# Mutating an antibody against an Alistipes Arm DNA-binding domain protein

The antibody covers a mostly helical surface of its target, where glutamate, lysine, arginine and glutamine side chains lie among a few hydrophobic ones. The target is an Arm DNA-binding domain-containing protein from Alistipes, and the binder is an Fv, a pair of heavy and light variable domains.

Target sequence: MYSWKQDGISVKVVLDKRYLRNNGAYPIRIRVIYKRILKEFNTGIEATPLEWEKIKSSKAKAFLGIQQHIKERFEMIVQITERLSEKQEFSIAALKSLFYEVTCPSLKVDKGQ

Starting design: VH: EVQLQQSGAELVKPGASVKLSCTASGFTSTDYELHWVKQRPEQGLEWIGRIDMKSGDTKYDPKFQGKATITADTSSNTAYLQLSSLTSEDTAVYYCARGRAMAYWGQGTTLTVSS VL: DIVLTQSQKFMSTSVGDRVSVTCKASQNIGGLLAWYQQKPGQSPKALIYSTANRFSGVPDRFTGSGSGTDFTLTISNVQSEDLAEYFCQQNLSSPPTFGGGTKLEIK

Backbone model:
Amino acid sequence: MYSWKQDGISVKVVLDKRYLRNNGAYPIRIRVIYKRILKEFNTGIEATPLEWEKIKSSKAKAFLGIQQHIKERFEMIVQITERLSEKQEFSIAALKSLFYEVTCPSLKVDKGQ
Amino acid sequence: EVQLQQSGAELVKPGASVKLSCTASGFTSTDYELHWVKQRPEQGLEWIGRIDMKSGDTKYDPKFQGKATITADTSSNTAYLQLSSLTSEDTAVYYCARGRAMAYWGQGTTLTVSS
Amino acid sequence: DIVLTQSQKFMSTSVGDRVSVTCKASQNIGGLLAWYQQKPGQSPKALIYSTANRFSGVPDRFTGSGSGTDFTLTISNVQSEDLAEYFCQQNLSSPPTFGGGTKLEIK
């Protein structure tokens, strides 16, 4: 699916087969590797291996929302990573902090749904 | 430290072609995206296309298909924008920008197409 | 193509004020929105990426917010050097697209 690398940092969308769920599905995660340190970020999406193959390549309307959600998470992580790397400030901790600041703004979160 | 240096201003006649350049320096990686963006005096920014500096893969806005050709010389860290069949509509400032976030911009190259 | 609309082409404000520049996307772009500042005679300068992340050297009076289709750049305690045109940009979908710009004038 999506991958990116620069300056020894690798960002890749993976099906994480280490964590089988009840329905035969595995979580789809964004894997970041830097200097042998690995961090995976959840997309909130799970897929069986068959669904995973469809998500990677299908142009069907049923998969557009899932594909966009995965792409959004991937691009967010890549842009943060690229920025930190170009300033020589990259660390897994810095990436986590900035990514969760955007995706889970703890301030002003409305309890309304 | 990091810099995108663009070629100088151009004055050309309609129907001609021009090749603009953008040279990156101070960056540690040669595996990056390089984008070209057009700006006209009373108009916003228009994305022309991009090149992957490592693979040479290109992508264009359909509006610029056939007008623009983006190439690169990885040994010199230089990207090129060639514009063909020039008209007055091609008179603009052309920027290069580095990275997916377009965090670094060149100084711009003014192209004037005048009879 | 995703159209970004900045409904106000011009805004006028005073030093010390708070001003908000808005950007509306024609479809959901999640959080993949950036803001650029272009001062007269200069190239664009990156301010904000991924909706709310400031680039290095950008003052904290510049804040970004929003999600989905509605986004805002807020400039608190406006300074005279903030005289510029401000553009939003999305890069979720190719081609990346820019808003039409908002010119901020300081009295």

Every structure and binding outcome described here comes from computation, not from experiment. Numbering runs sequentially along each chain rather than following an antibody scheme. Binder residues are marked heavy or light, and all others belong to the target. Each mutation is made in the working design, the best so far, and compared with it.

## 1. Light Y49->D

Light Y49, a framework residue, rests against target Q79, I80 and R83. What happens when aspartate takes its place?

Result: The design ranks far lower, and its complex cannot be modelled reliably. A negative charge might seem a good partner for R83, but it probably cannot replace the broad contact of the ring.

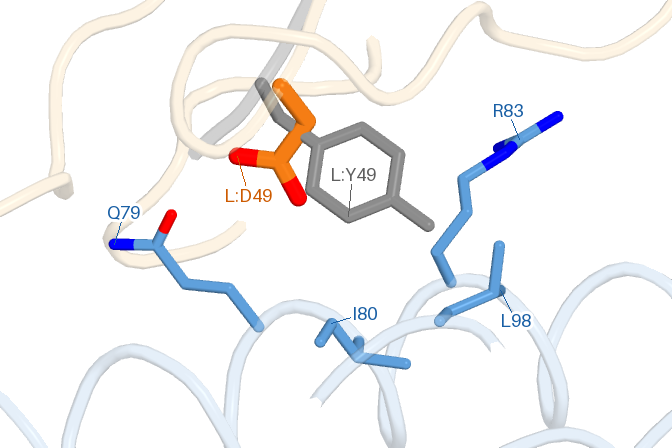
Light Y49->D overlaid on the earlier pose, with the old side chain gray, the new one orange, and target Q79, I80, R83 and L98 blue. Dashes in these pictures mark polar contacts in a single prediction; a bond that most other predictions lack is treated as absent in the text.

## 2. Heavy Y104->R

In CDR-H3, heavy Y104 hydrogen-bonds to target R83 and lies against E86. How does arginine fare here?

Result: Predicted binding is essentially unchanged, and the mutation is not kept. The arginine only grazes E86. Elsewhere, heavy R98 gains a salt bridge to D7, heavy Y32 meets Q6 and heavy R100 meets V78, which may offset the lost tyrosine contacts.

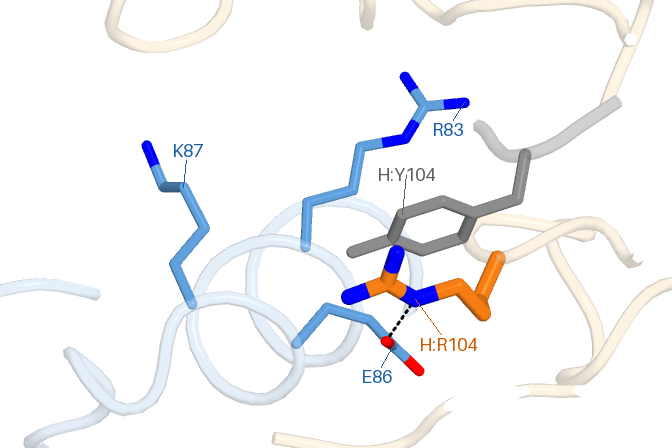
Heavy Y104->R with target R83, E86 and K87.

## 3. Light G30->R

Light G30 in CDR-L1 makes only faint contact with target E72. What does a long, positive side chain do here?

Result: It is predicted to impair binding severely, leaving no dependable placement for the antibody. Despite the nearby glutamate, the loop may need the small size or backbone freedom of glycine.

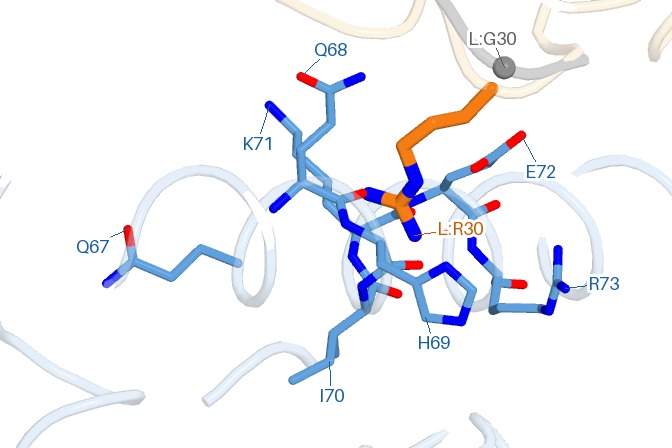
Light G30->R overlaid on the earlier pose, with target Q67 through R73.

## 4. Heavy G99->Y

Heavy G99 in CDR-H3 just brushes target E82. What follows from putting a tyrosine there?

Result: The design scores far below the working design, and its binding arrangement is uncertain. A bulky ring could distort the loop between heavy R98 and heavy R100, both of which form salt bridges with the target.

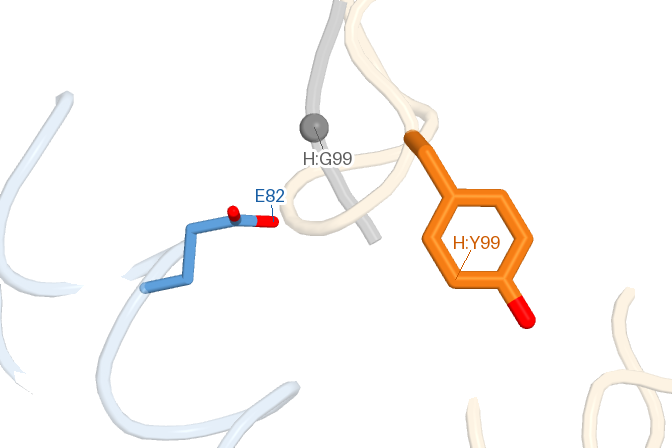
Heavy G99->Y overlaid on the earlier pose, with target E82.

## 5. Light N91->V

Light N91 in CDR-L3 hydrogen-bonds to target Q79. How does valine, similar in size but nonpolar, compare?

Result: The modelled interaction gets much weaker, and no trustworthy complex emerges. Valine's side chain cannot hydrogen-bond, so the likely cost is leaving Q79 without its polar partner.

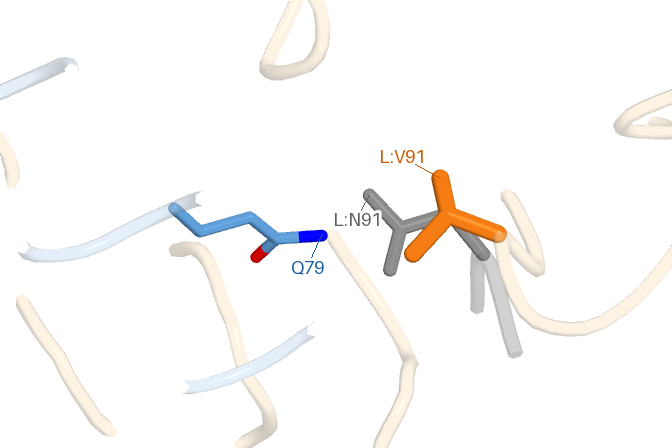
Light N91->V with target Q79.

## 6. Light S56->Y

Light S56 in CDR-L2 sits against target K87. What is the effect of enlarging it to tyrosine?

Result: The mutation is predicted to weaken binding greatly. With no reliable structure, contacts cannot explain the drop, though the space beside K87 may be too tight for a ring.

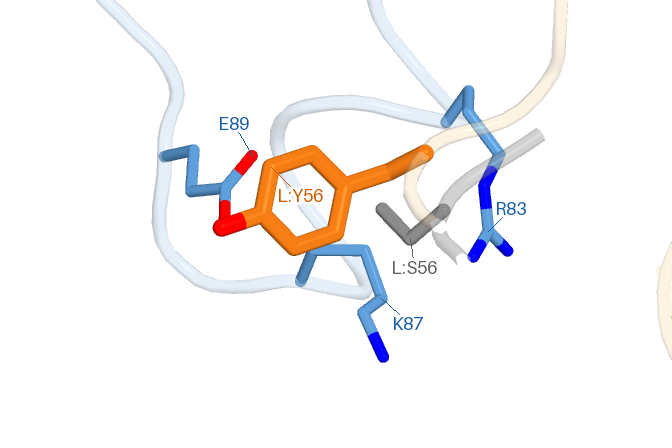
Light S56->Y overlaid on the earlier pose, with target R83, K87 and E89.

## 7. Light L32->R

Light L32 in CDR-L1 lies against target E72 and E75. How does arginine do beside these glutamates?

Result: It ranks far lower, and the antibody cannot be placed with confidence. The charges look complementary, but leucine probably supplies a close fit along the glutamates' carbon chains that arginine cannot reproduce.

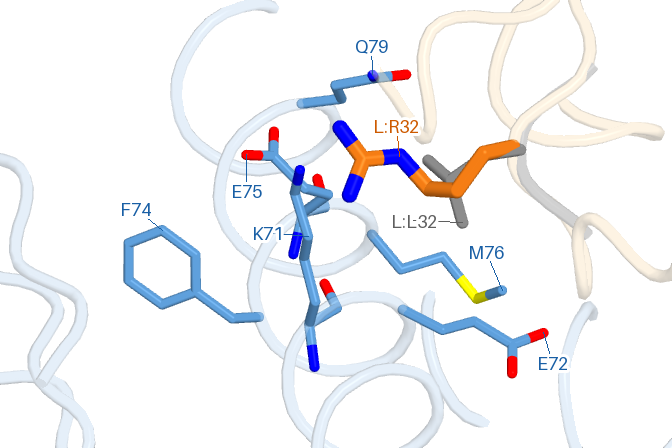
Light L32->R overlaid on the earlier pose, with target residues including E72, E75, M76 and Q79.

## 8. Light G31->Y

Light G31 in CDR-L1 scarcely reaches target M76. What changes when it becomes tyrosine?

Result: The modelled interaction gets much stronger, and this becomes the working design. The ring settles against M76, V102 and T103, while light S50 gains contact with M76 and light N53 with L98. The tyrosine appears to cover a largely hydrophobic patch that glycine leaves open.

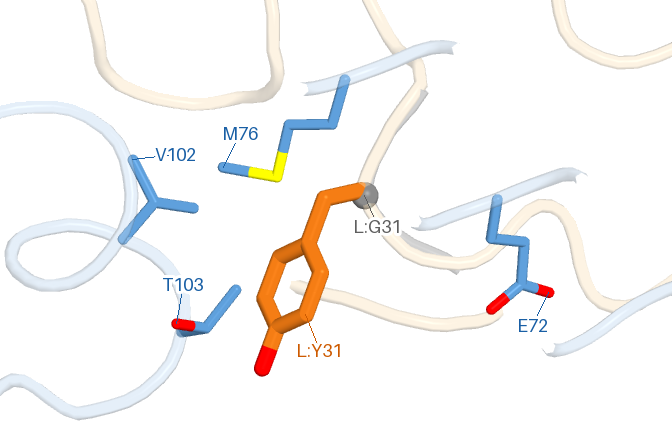
Light G31->Y with target E72, M76, V102 and T103.

## 9. Light N53->W

Light N53 in CDR-L2 now touches target L98. What does tryptophan do in this position?

Result: It scores far below the working design. The tryptophan keeps L98 and also reaches E101, V102 and Q113, and heavy D31 meets Q6. However, light Y31 loses T103, light S50 loses M76 and heavy R100 loses its close fit against E75. The large ring seems to make its contacts at its neighbours' expense.

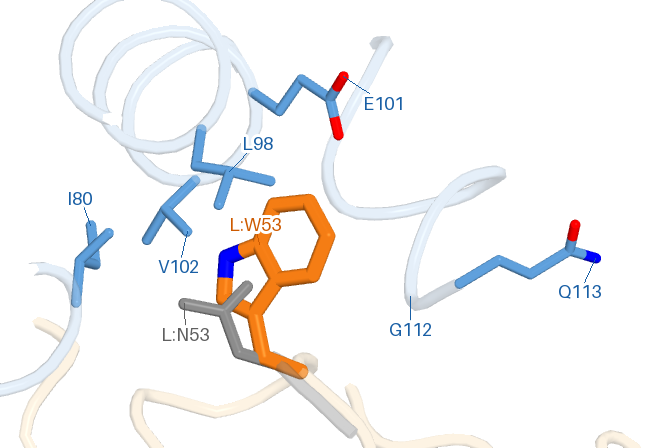
Light N53->W with target residues including L98, E101, V102 and Q113.

## 10. Light L32->N

Light L32 still rests on target E72 and E75. How does polar, uncharged asparagine compare?

Result: The mutation is predicted to weaken binding. Asparagine only skims E75 and Q79, light L92 trades its packing against Q68 for E75, and heavy R100 no longer fits closely against E75. Together with the arginine result, this suggests that the site favors leucine's shape and nonpolar surface.

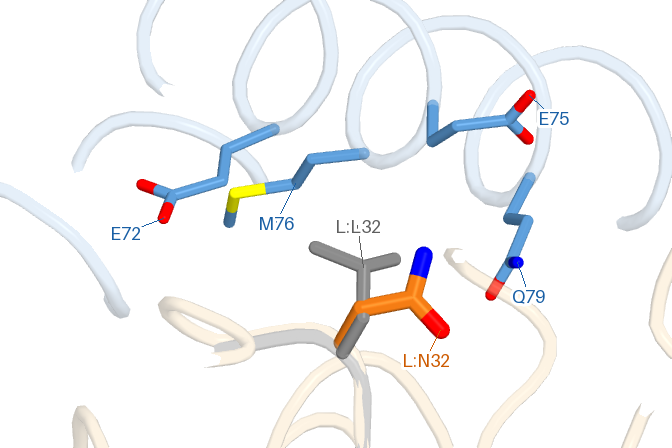
Light L32->N with target E72, E75, M76 and Q79.

## 11. Light Y49->S

The ring of light Y49 spans target Q79, I80 and R83. What happens with serine, which also carries a hydroxyl?

Result: The design ranks far lower. Serine hardly reaches Q79 and R83, and a new backbone hydrogen bond between light N53 and R83 does not compensate. Since both serine and aspartate fare poorly, the missing ring is a likelier cause than charge alone.

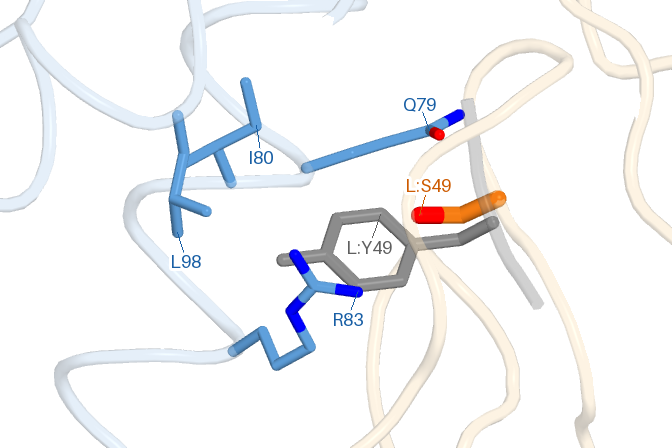
Light Y49->S with target Q79, I80, R83 and L98.

## 12. Light F55->W

Light F55 in CDR-L2 leans on target R83. What difference does a larger aromatic group make?

Result: The modelled interaction gets weaker. Tryptophan keeps the R83 contact, but the antibody shifts. Heavy S29 and heavy D31 gain contacts with D7, and heavy Y32 with Q6, while heavy A101 leaves Q79 and light Y31 leaves V102 and T103. Those losses probably outweigh the gains.

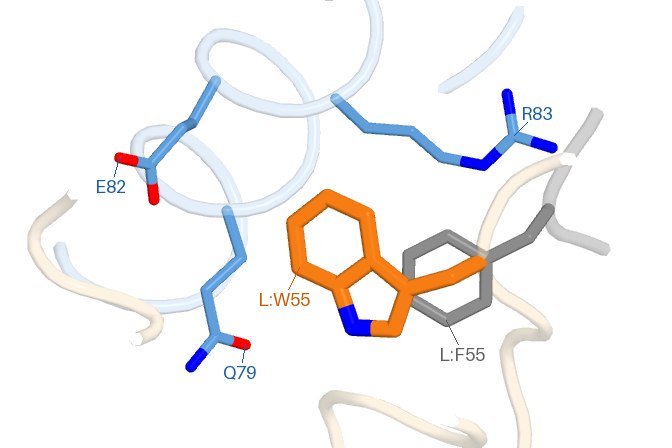
Light F55->W with target Q79, E82 and R83.

## 13. Heavy G99->Y

Heavy G99 remains in marginal contact with target E82. How does tyrosine fare now that light Y31 is present?

Result: It again scores far below the working design and yields no reliable complex. The same outcome in both backgrounds points to a local constraint in CDR-H3.

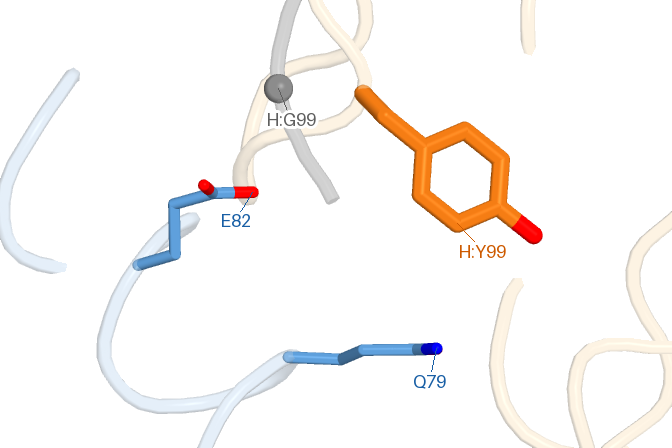
Heavy G99->Y overlaid on the earlier pose, with target Q79 and E82.

## 14. Heavy R100->M

Heavy R100 in CDR-H3 lies along target E75 and V78, forming a salt bridge with E75 and a backbone hydrogen bond with E82. What happens with methionine, which is long but neutral?

Result: The mutation is predicted to impair binding sharply, and the antibody's position becomes uncertain. Methionine could in principle keep the packing and the backbone bond, so the lost charge pair is the likeliest cause.

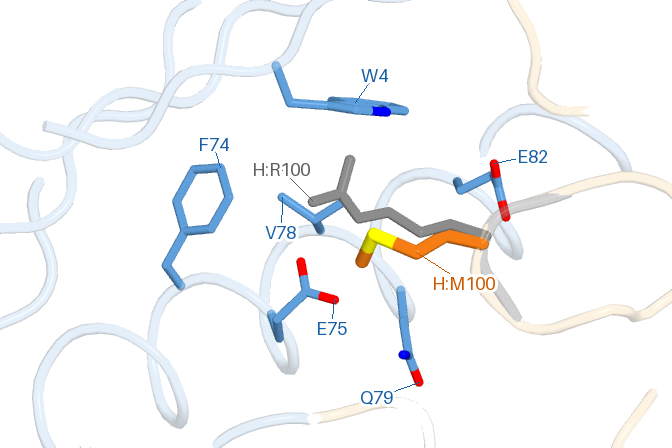
Heavy R100->M overlaid on the earlier pose, with target residues including W4, E75, V78 and E82.

## 15. Light N53->V

Light N53 sets a polar side chain against target L98. How does valine do instead?

Result: It is predicted to improve binding and joins the working design. Valine keeps the L98 contact. Heavy R100 gains packing against W4 and E82 while losing it against E75, heavy A103 meets R83, and heavy S29 loses a hydrogen bond to D7. A compact nonpolar group plausibly suits L98 without the disruption that accompanies tryptophan.

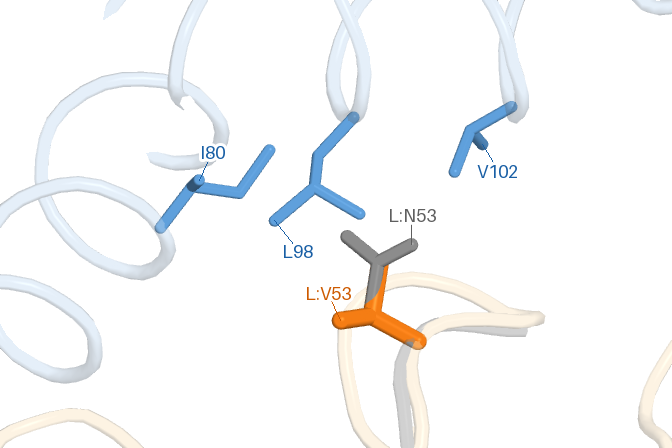
Light N53->V with target I80, L98 and V102.

## 16. Light S94->D

Light S94 in CDR-L3 has no consistent contact with the target. What does a negative charge do here?

Result: The design ranks about level with the working design, which stays as it is. Aspartate finds no lasting partner either, probably explaining the lack of effect.

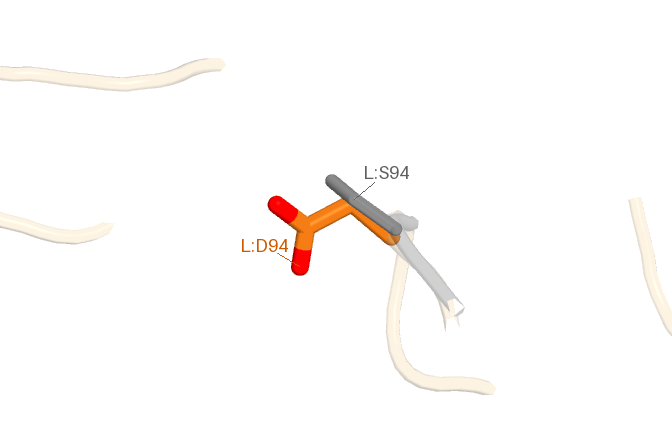
Light S94->D, with no target residue near enough to be drawn.

## 17. Light A52->V

Light A52 in CDR-L2 lies just within reach of target V102. What comes of enlarging it to valine?

Result: The design ranks lower and is set aside. The new valine and light S50 both contact V102, and light G30 gains a backbone hydrogen bond to E72. Yet light V53 loses L98 and heavy R100 loses its packing against E82, so the added bulk may displace more useful contacts.

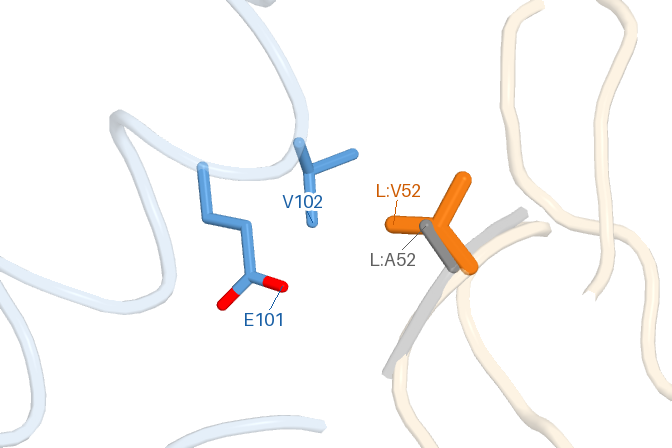
Light A52->V with target E101 and V102.

## Which design ranks highest?

The best design carries light G31->Y + light N53->V. It scores far above the starting design, and its interface is predicted with confidence.

Final design: VH: EVQLQQSGAELVKPGASVKLSCTASGFTSTDYELHWVKQRPEQGLEWIGRIDMKSGDTKYDPKFQGKATITADTSSNTAYLQLSSLTSEDTAVYYCARGRAMAYWGQGTTLTVSS VL: DIVLTQSQKFMSTSVGDRVSVTCKASQNIGYLLAWYQQKPGQSPKALIYSTAVRFSGVPDRFTGSGSGTDFTLTISNVQSEDLAEYFCQQNLSSPPTFGGGTKLEIK

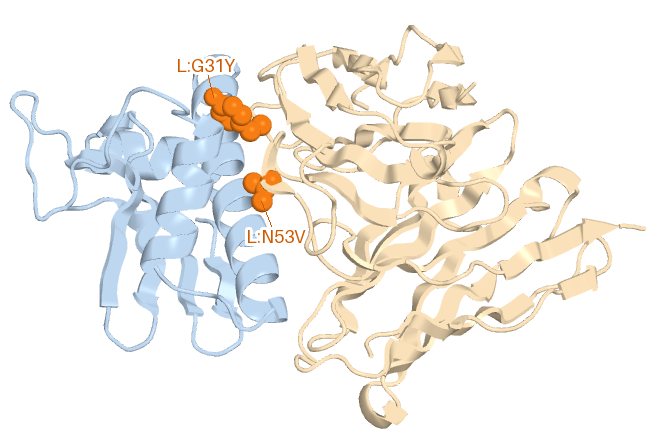
The whole final complex, with the target pale blue, the binder pale orange and the side chains that differ from the start as orange spheres.

## What does this target want from a binder?

The predictions favor nonpolar coverage of the patch formed by target M76, L98, V102 and T103, with a tyrosine ring at light 31 and a compact valine at light 53. Along the neighbouring helix, they favor leucine at light 32 against E72, E75 and M76, tyrosine at light 49 across Q79, I80 and R83, and phenylalanine at light 55 beside R83.

They also favor keeping specific polar partners: the positive charge of heavy R100 for E75 and the amide of light N91 for Q79. The salt bridge from heavy R98 to E86 and the backbone hydrogen bonds from light N28 to Q68 and light L92 to K71 are present in both the starting and final models, although no mutation tests them directly.

The changes to avoid, by these predictions, are shrinking light Y49, making light L32 polar or charged, and adding bulk at light G30, light A52, light F55, light S56 or heavy G99. Tryptophan at light 53 is also disfavored. A nearby opposite charge is not enough to justify a mutation, and new contacts appear to help most when the rest of the interface stays largely in place.